# A nanobody against a bacterial response regulator

The target was a two-component system response regulator from the Bacteroidota/Chlorobiota group, possibly a single domain of the full protein.

Target sequence: MKPGSRILIVDDNDDFRFMLATALQNHGYLVTEAADGEEALTKLKTTNNDMAIVDLDMPKLNGLALSKKVKDAAPDFPIIMVTGYAQFYSAAEILSVGVDAFLQKPVPMEKLLDVINRM

Starting nanobody sequence: QVQLQESGGGLVQAGGSLRLSCAASGRTDSILIIGWFRQAPGKEREFVAAITWINGRTKYVDSVKGRFTISRDNSKNTVYLEMNSLKPEDTAVYYCGALVKLEFTLNSPESYDYWGQGTQVTVSS

The predicted pose of the binder on its target:
């Protein structure tokens, strides 16, 4: 993704989401924010997003189901999943979604920017 | 331990076709994703296509969409890259890689733990 691309961030942690949005904006990206899956789906319909970063550590939201719904409708839409609990997901679960990256938190900003740039 | 062997490379005229094979052996039950990468002289290894081992989901780099097809044959532990409408800029050594870790970036060579030796594809104009 080039600078100027729009990245949707889906994360129910306000502090993480604001910090990540600020960092991405400082590197030239446009940012759309969502605190839950319903908000994320709404913003995907109402704003042109070029990719998404989906935090799976949201107790009230099934980030896997959200991501699978998006990928089933738009297989080429890049999705990066992040979690602090990677050990609780099976390979079958993650691969069935079709995400472009699955990353263990903490993800250093330099690594996240490199992954975004490859999308 | 996973072993990979590519085959099917060669010299072909522009507009032609080739089918590459990536045969996997060893601990193939550990494979999550097979990716094809290519490396032209003086360039870094770049992503071409990937397929998930279990359920056959595919991803392609934009420059090959509509021309290349990745597929698998579960009974033979083999992944294929069918390359059609070949162009001189497709000239490279093609490598298959096996990704065995759940933490990954699909199009990053650093996510792939095992590699074949490569097969040369040369597309003449």
């Amino acid at each position: 993704m080039k600078p100027g691309s729009r990245i949707l961030i889906v994360d129910d942690n306000d502090d993480f989401r604001f910090m990540l949005a600020t960092a991405l904006q400082n590197h030239g990206y446009l940012v759309t924010e969502a605190a839950d899956g319903e908000e994320a789906l709404t913003k995907l319909k109402t704003t042109n997003n070029d990719m998404a970063i989906v935090d799976l550590d949201m107790p009230k939201l099934n980030g896997l189901a959200l991501s699978k719904k998006v990928k089933d409708a738009a297989p080429d839409f890049p999705i990066i999943m992040v979690t602090g609990y990677a050990q609780f997901y099976s390979a079958a679960e993650i691969l069935s979604v079709g995400v472009d990256a699955f990353l263990q938190k903490p993800v250093p900003m330099e690594k996240l920017l490199d992954v975004i740039n490859r999308m | 331990q996973v072993q990979l062997q590519e085959s099917g490379g060669g010299l072909v005229q522009a507009g032609g076709s080739l089918r590459l094979s990536c045969a996997a052996s060893g601990r193939t039950d550990s494979i999550l994703i097979i990716g094809w990468f290519r490396q032209a002289p003086g360039k870094e290894r770049e992503f071409v296509a990937a397929i998930t081992w279990i359920n056959g989901r595919t991803k392609y780099v934009d420059s090959v969409k509509g021309r290349f097809t990745i597929s698998r044959d579960n009974s033979k532990n083999t992944v294929y890259l069918e390359m059609n409408s070949l162009k001189p800029e497709d000239t490279a050594v093609y490598y298959c890689g096996a990704l065995v870790k759940l933490e990954f970036t699909l199009n990053s060579p650093e996510s792939y733990d095992y590699w074949g030796q490569g097969t040369q594809v040369t597309v003449s104009s």

The site comprised a target strand (Ala101 to Gln104), the loop leading into it, and two flanking helices, one bearing Ile94 and Leu95, the other Lys111, Val115 and Arg118. The nanobody's CDR3 lay along the strand, while CDR1 and CDR2 met the first helix. Numbering runs sequentially along each chain rather than by an antibody scheme, and every mutation belongs to the binder.

All structures and outcomes were computational predictions, not experimental measurements.

## CDR2 and the target's Leu95

The first step made Thr52→Val/Asp113→Lys. Thr52 had rested against the target's Leu95, while Asp113, in CDR3, had no lasting target contact. In a word, predicted binding was better, and both mutations entered the running best. Val52 still met Leu95 and Lys113 stayed clear of the target, though the binder's Arg57 lost its salt bridge to the target's Asp72. Trading a hydroxyl for a methyl plausibly suited the leucine, but the charge reversal may also have contributed.

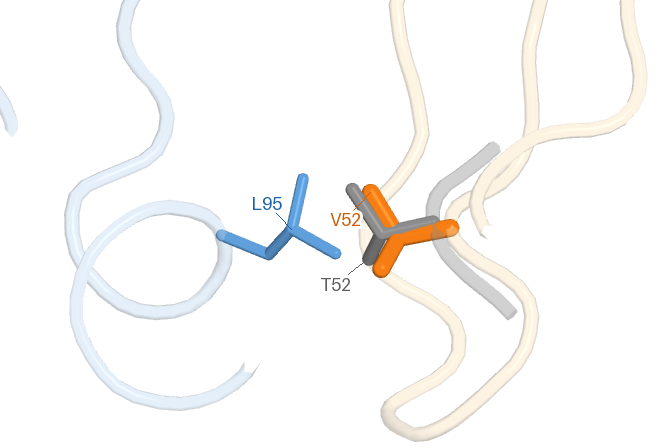
Thr52→Val beside the target's Leu95, with the old side chain gray, the new one orange and target residues blue. In every panel, a dashed line is a polar contact in that particular model; some don't hold up in repeat predictions, and the text doesn't count them.

## CDR3 and the target's charges

Next came Glu103→Ser/Glu110→Gly. Glu103 had lain against the target's Leu103 and Gln104, hydrogen-bonded to the Gln104 backbone and formed a salt bridge with Lys111; Glu110 had paired with the target's Arg118. Once these mutations were made, the modelled interaction was undermined. Ser103 hydrogen-bonded to the target backbone at Phe102 and Gln104, and Gly110 made no steady contact. The vanished salt bridges were the likely cost.

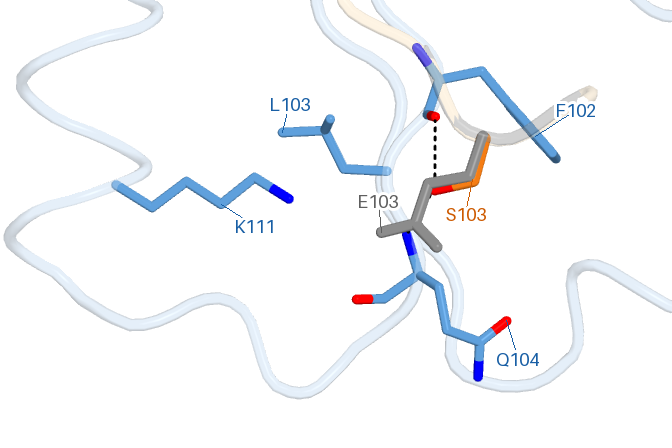
Glu103→Ser with the target's Phe102, Leu103, Gln104 and Lys111.

## The face of the Leu95 helix

Leu32→Phe/Leu102→His replaced a CDR1 leucine touching the target's Leu95 and a CDR3 leucine nestled among its Tyr89, Ala91, Ile94 and Phe102. The predicted outcome for target engagement was a large loss. The variant could not be placed on the target with confidence. Rigid rings, one of them polar, may have fitted this hydrophobic surface poorly.

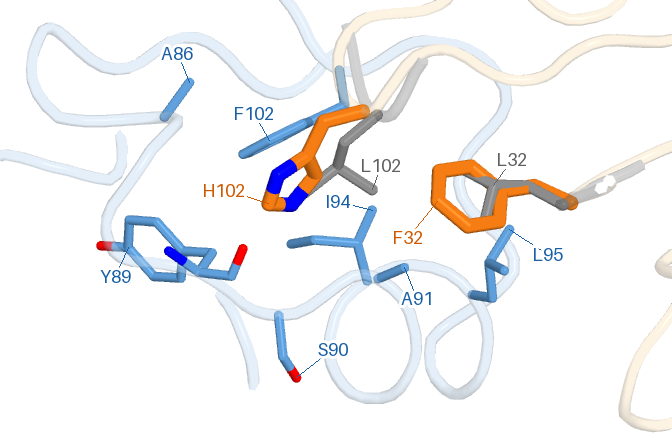
Leu32→Phe/Leu102→His with target residues including Tyr89, Ala91, Ile94, Leu95 and Phe102.

Val52→Ser/Asn55→Leu altered CDR2, where Val52 leaned on the target's Leu95 and Asn55 grazed Leu95 and Ser96. The prediction placed this pair far below the running best. Again no reliable binding arrangement emerged. Serine offered little nonpolar surface to Leu95, a possible cause that could not be separated from the effect of Leu55.

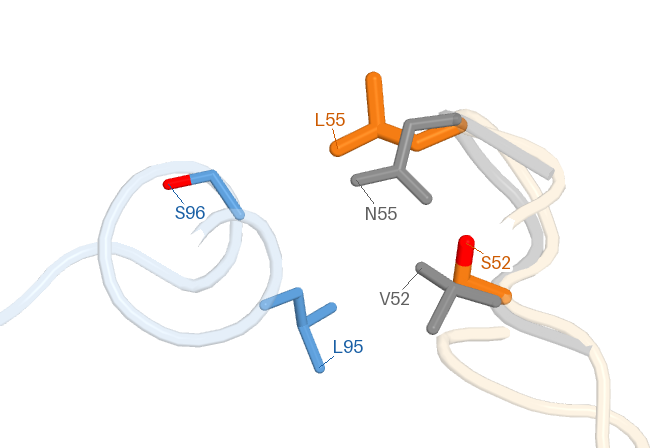
Val52→Ser/Asn55→Leu, laid onto the earlier design's pose, beside the target's Leu95 and Ser96.

## CDR3 along the strand

Glu103→Met/Ser108→Ala changed the partner of the target's Lys111 and a serine resting on its Arg118. Summed up in a word, predicted binding was worse. Met103 spread over the target's Ala86, Phe102, Leu103 and Gln104, and Ala108 still touched Arg118. The added packing apparently did not repay the glutamate's salt bridge and hydrogen bond.

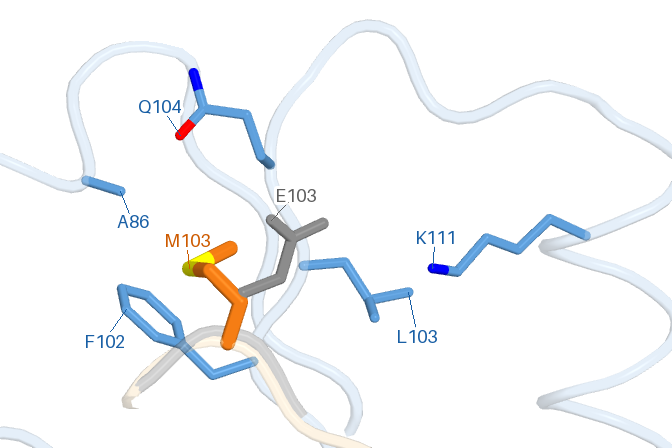
Glu103→Met with the target's Ala86, Phe102, Leu103, Gln104 and Lys111.

Glu103→Phe/Thr105→Met replaced the same glutamate along with a threonine that sat against the target's Ala101 and Val115. With these in place, the computed interaction was severely weakened. Phe103 extended to the target's Thr83 and Ala86 but could not pair with Lys111. Met105 reached the target's Arg118, against which the binder's Asn107 and Ser108 stopped packing, although Ser108 gained a hydrogen bond to it. The extra bulk may have displaced the loop.

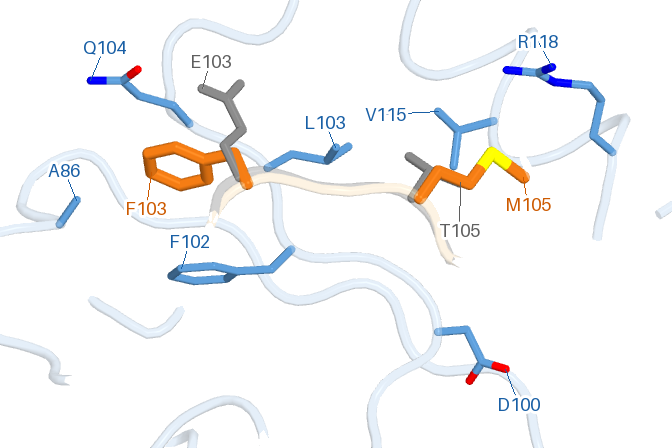
Glu103→Phe/Thr105→Met with target residues including Ala86, Phe102, Gln104, Val115 and Arg118.

Leu102→Phe, made alone, changed the leucine held by the target's Tyr89, Ala91, Ile94 and Phe102. The expected effect on engagement was a heavy loss. The ring kept those neighbours and added Ser90, while the binder's Glu103 no longer packed against the target's Gln104. The pocket seemingly required a particular shape, which hydrophobicity alone did not supply.

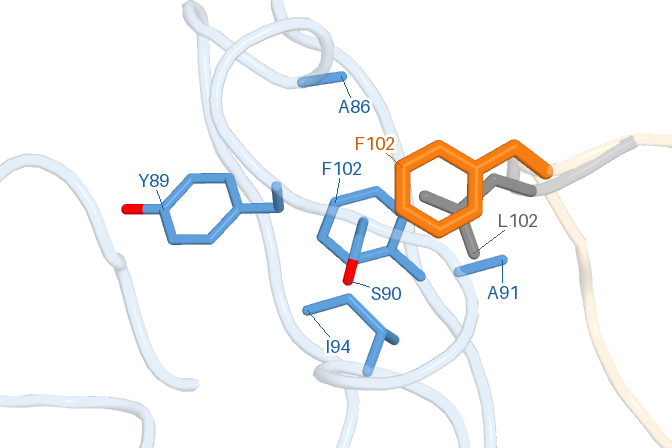
Leu102→Phe among the target's Tyr89, Ser90, Ala91, Ile94 and Phe102.

Thr105→Leu/Asn107→Gln lengthened two side chains. Thr105 had touched the target's Ala101 and Val115, and Asn107 had lain against its Arg118, hydrogen-bonding to that residue's backbone. The variant's predicted binding fell below the running best. Leu105 met Val115 and Arg118 but left Ala101, and Gln107 had no stable partner. Crowding at 105 or the missing hydrogen bond could each have been responsible.

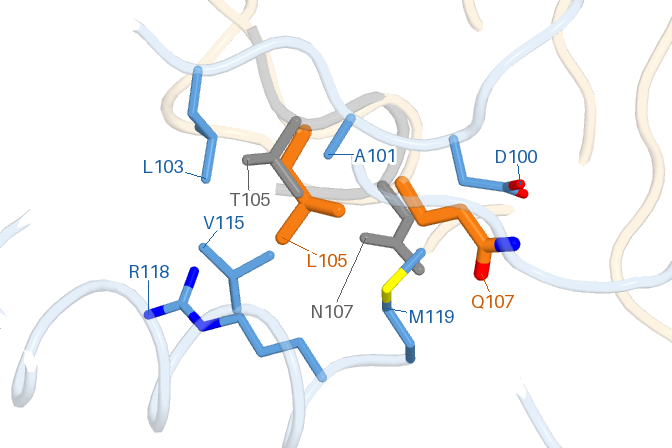
Thr105→Leu/Asn107→Gln with target residues including Ala101, Val115 and Arg118.

Leu102→Ser put a small polar residue where leucine had contacted the target's Tyr89, Ala91, Ile94 and Phe102. The one-word prediction was "worse". Serine only brushed the target's Phe102, presumably leaving the hydrophobic pocket unfilled.

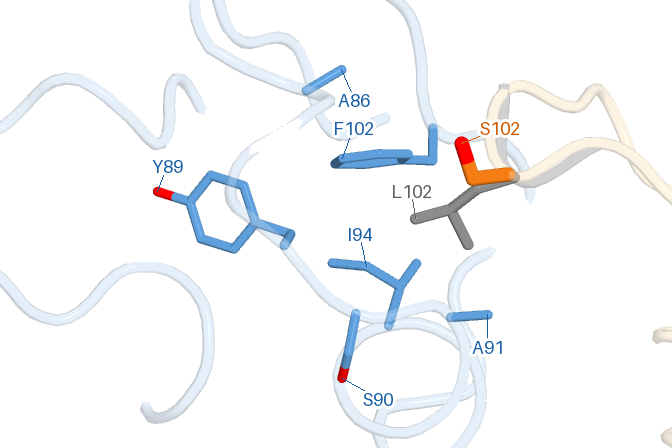
Leu102→Ser among the target's Tyr89, Ala91, Ile94 and Phe102.

Thr105→Asn again changed the neighbour of the target's Ala101 and Val115. Once it was made, the modelled interaction was badly undermined. Asn105 retained only Val115, and the binder's Ser108 came away from the target's Arg118. A larger, more polar side chain probably sat poorly in this confined, nonpolar spot.

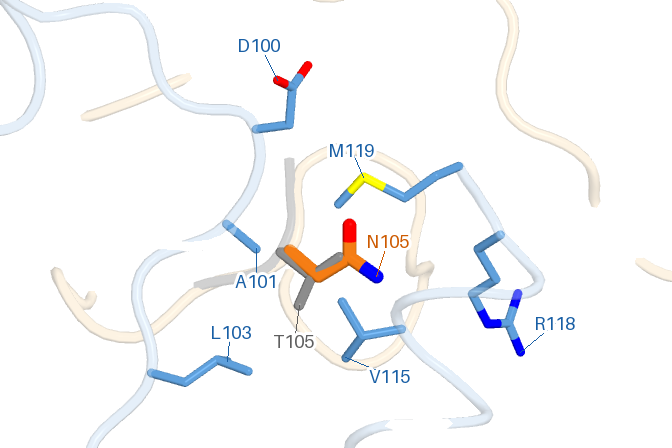
Thr105→Asn with target residues including Asp100, Ala101, Leu103 and Val115.

## Around the target's Gly98 and Asp100

In Arg57→Asp/Leu106→Val, the CDR2 arginine had hydrogen-bonded to the target's Ser96 backbone and touched Gly98, but also lay near the like charge of Lys68. Leu106 had rested on the target's Asp100, their backbones hydrogen-bonded. The predicted result for engagement was an improvement, and both mutations were carried forward. Asp57 merely skimmed the target's Leu95, Val106 preserved the Asp100 contacts, and the binder's Lys59 gained a hydrogen bond to the target's Gly98 backbone. Relief of repulsion was a plausible reason, as was valine's preference for an extended backbone; neither mutation was tried alone.

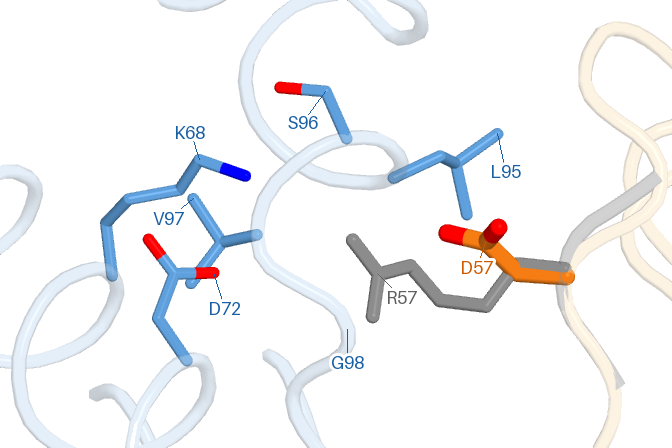
Arg57→Asp with target residues including Lys68, Asp72, Leu95, Ser96 and Gly98.

## The helices and the groove beside the strand

Leu32→Ile/Pro109→Leu changed a contact with the target's Leu95 and a proline that only just reached its Arg118. The computation ranked the pair far below the running best. Ile32 still met Leu95, Leu109 held no target contact, and the binder's Asn107 stopped packing on Arg118. These modest shifts did not explain so large a drop, though proline may have helped hold CDR3 in shape.

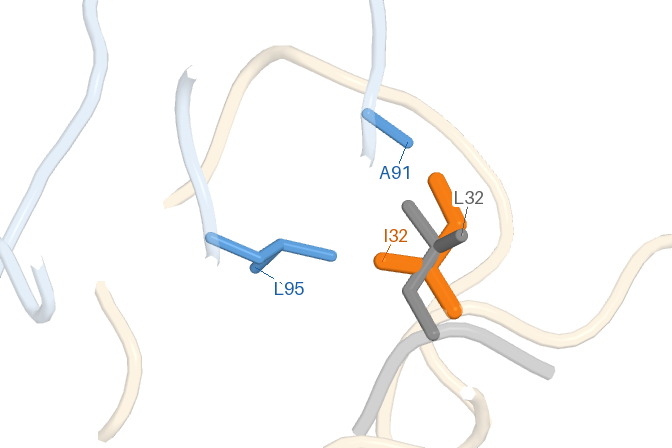
Leu32→Ile beside the target's Ala91 and Leu95.

Leu102→Val shortened the side chain that by then touched the target's Ala91, Ile94 and Phe102. In short, predicted binding was much worse. Valine kept Ala91 and Phe102 but fell short of Ile94, suggesting that leucine's reach mattered. The contacts did not show why valine cost more than serine had.

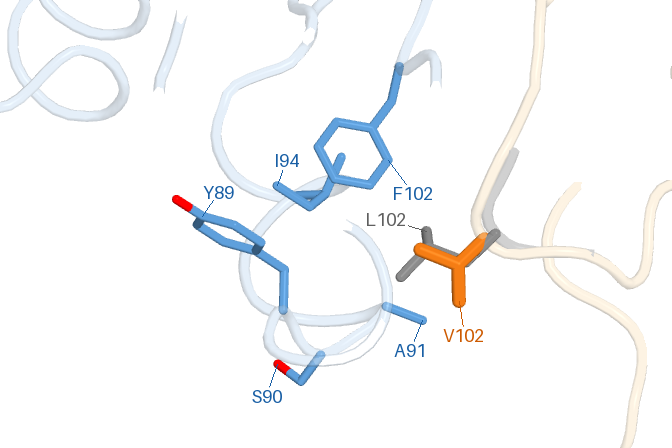
Leu102→Val among the target's Tyr89, Ala91, Ile94 and Phe102.

Leu102→Tyr/Phe104→Leu changed that leucine together with Phe104, which lay against the target's Ile94, Leu95, Ala101 and Phe102 and shared a backbone hydrogen bond with the last. After these mutations, the predicted interaction was greatly weakened. No trustworthy pose was found. Tyrosine may have repeated the misfit of phenylalanine at 102, while leucine may have underfilled the groove at 104.

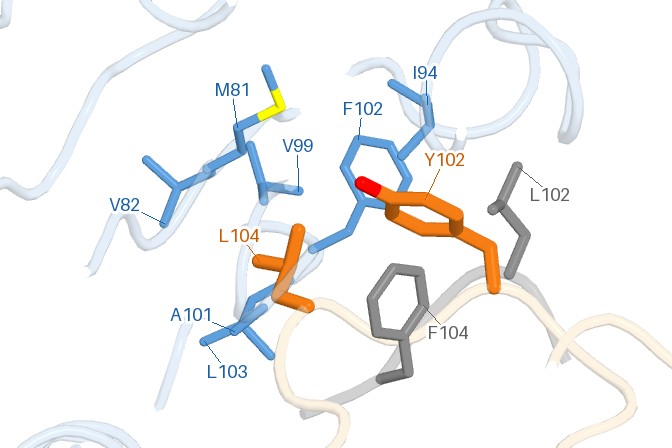
Leu102→Tyr/Phe104→Leu, laid onto the earlier design's pose, with target residues including Ile94, Val99, Ala101 and Phe102.

Glu103→Asn/Phe104→Trp replaced the glutamate bound to the target's Gln104 and Lys111, and the phenylalanine spanning its helix and strand. The computed outcome for engagement was a loss. Asn103 hydrogen-bonded to the strand but lacked the salt bridge. Trp104 kept its backbone bond and gained the target's Val99 and Asp100, yet left Ile94 and Leu95; the binder's Leu102 also lost Ile94. Both the missing charge and a looser hold on the helix probably mattered.

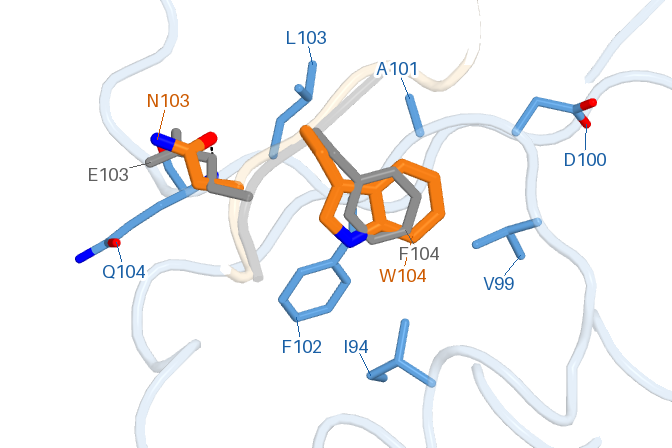
Glu103→Asn/Phe104→Trp with target residues including Ile94, Val99, Asp100, Phe102 and Gln104.

## CDR2 near the target's Ser96

Asn55→His changed a residue in glancing contact with the target's Leu95 and Ser96. The prediction put it below the running best. Histidine touched them just as lightly, but the binder's Ile54 lost the target's Ala92, and its Lys59 lost the hydrogen bond to Gly98. Despite some new packing elsewhere, the ring may have unsettled CDR2.

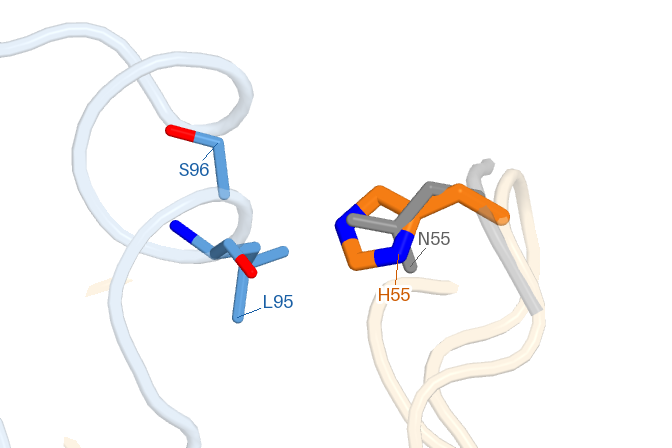
Asn55→His beside the target's Leu95 and Ser96.

## CDR3 beside the target's Val115

Thr105→Ala trimmed the residue lying against the target's Ala101 and Val115. In a word, predicted binding was better, and the mutation was kept. Ala105 touched only Val115. Elsewhere, the framework residue Glu44 formed a salt bridge with the target's Arg118, and the binder's Leu102 regained the target's Tyr89, while Ser108 left Arg118. A small nonpolar side chain probably let the loop settle, consistent with the losses in every variant carrying methionine, leucine or asparagine here.

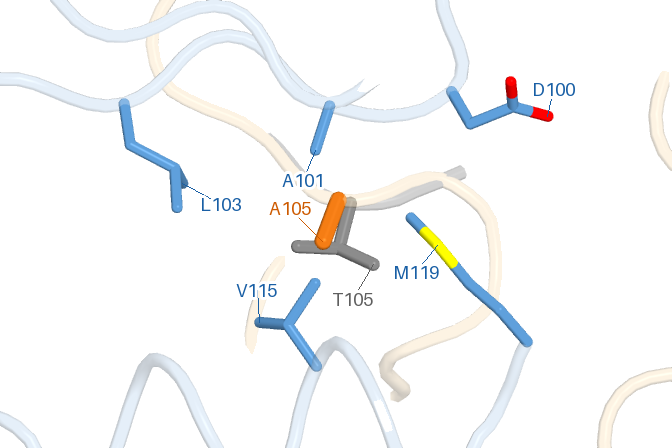
Thr105→Ala with target residues including Ala101, Leu103 and Val115.

## The whole interface

The best design combined Thr52→Val/Arg57→Asp/Thr105→Ala/Leu106→Val/Asp113→Lys. It was predicted to bind far better than the starting nanobody, with a confidently modelled interface.

Final sequence: QVQLQESGGGLVQAGGSLRLSCAASGRTDSILIIGWFRQAPGKEREFVAAIVWINGDTKYVDSVKGRFTISRDNSKNTVYLEMNSLKPEDTAVYYCGALVKLEFAVNSPESYKYWGQGTQVTVSS

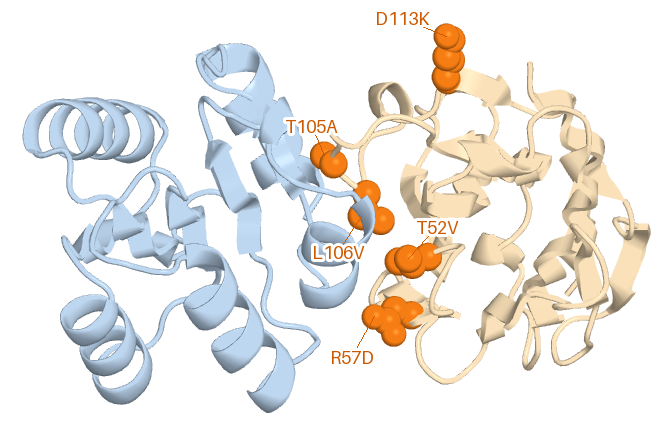
The final complex, with the target pale blue, the binder pale orange and side chains that differ from the start as orange spheres.

The predictions favored a closely fitted CDR3, with binder positions 104 and 106 hydrogen-bonded backbone to backbone with the target's Phe102 and Asp100. The clearest preferences, drawn from single mutations, were leucine at 102, for the pocket around the target's Ile94, and alanine at 105, beside its Val115.

Paired mutations gave less certain support to the binder's Phe104 in the groove, Glu103 opposite the target's Lys111, and Asn107 and Pro109 beside its Arg118. They also favored covering the target's Leu95 with the aliphatic Leu32 and Val52, and having aspartate rather than arginine at 57, where arginine had approached the target's Lys68.

The predictions argued against rings or shorter side chains at 102, anything larger than threonine at 105, histidine at 55, and giving up the charge at 103 for extra packing. On this surface, a side chain that fitted was generally favored over one that simply touched more of the target.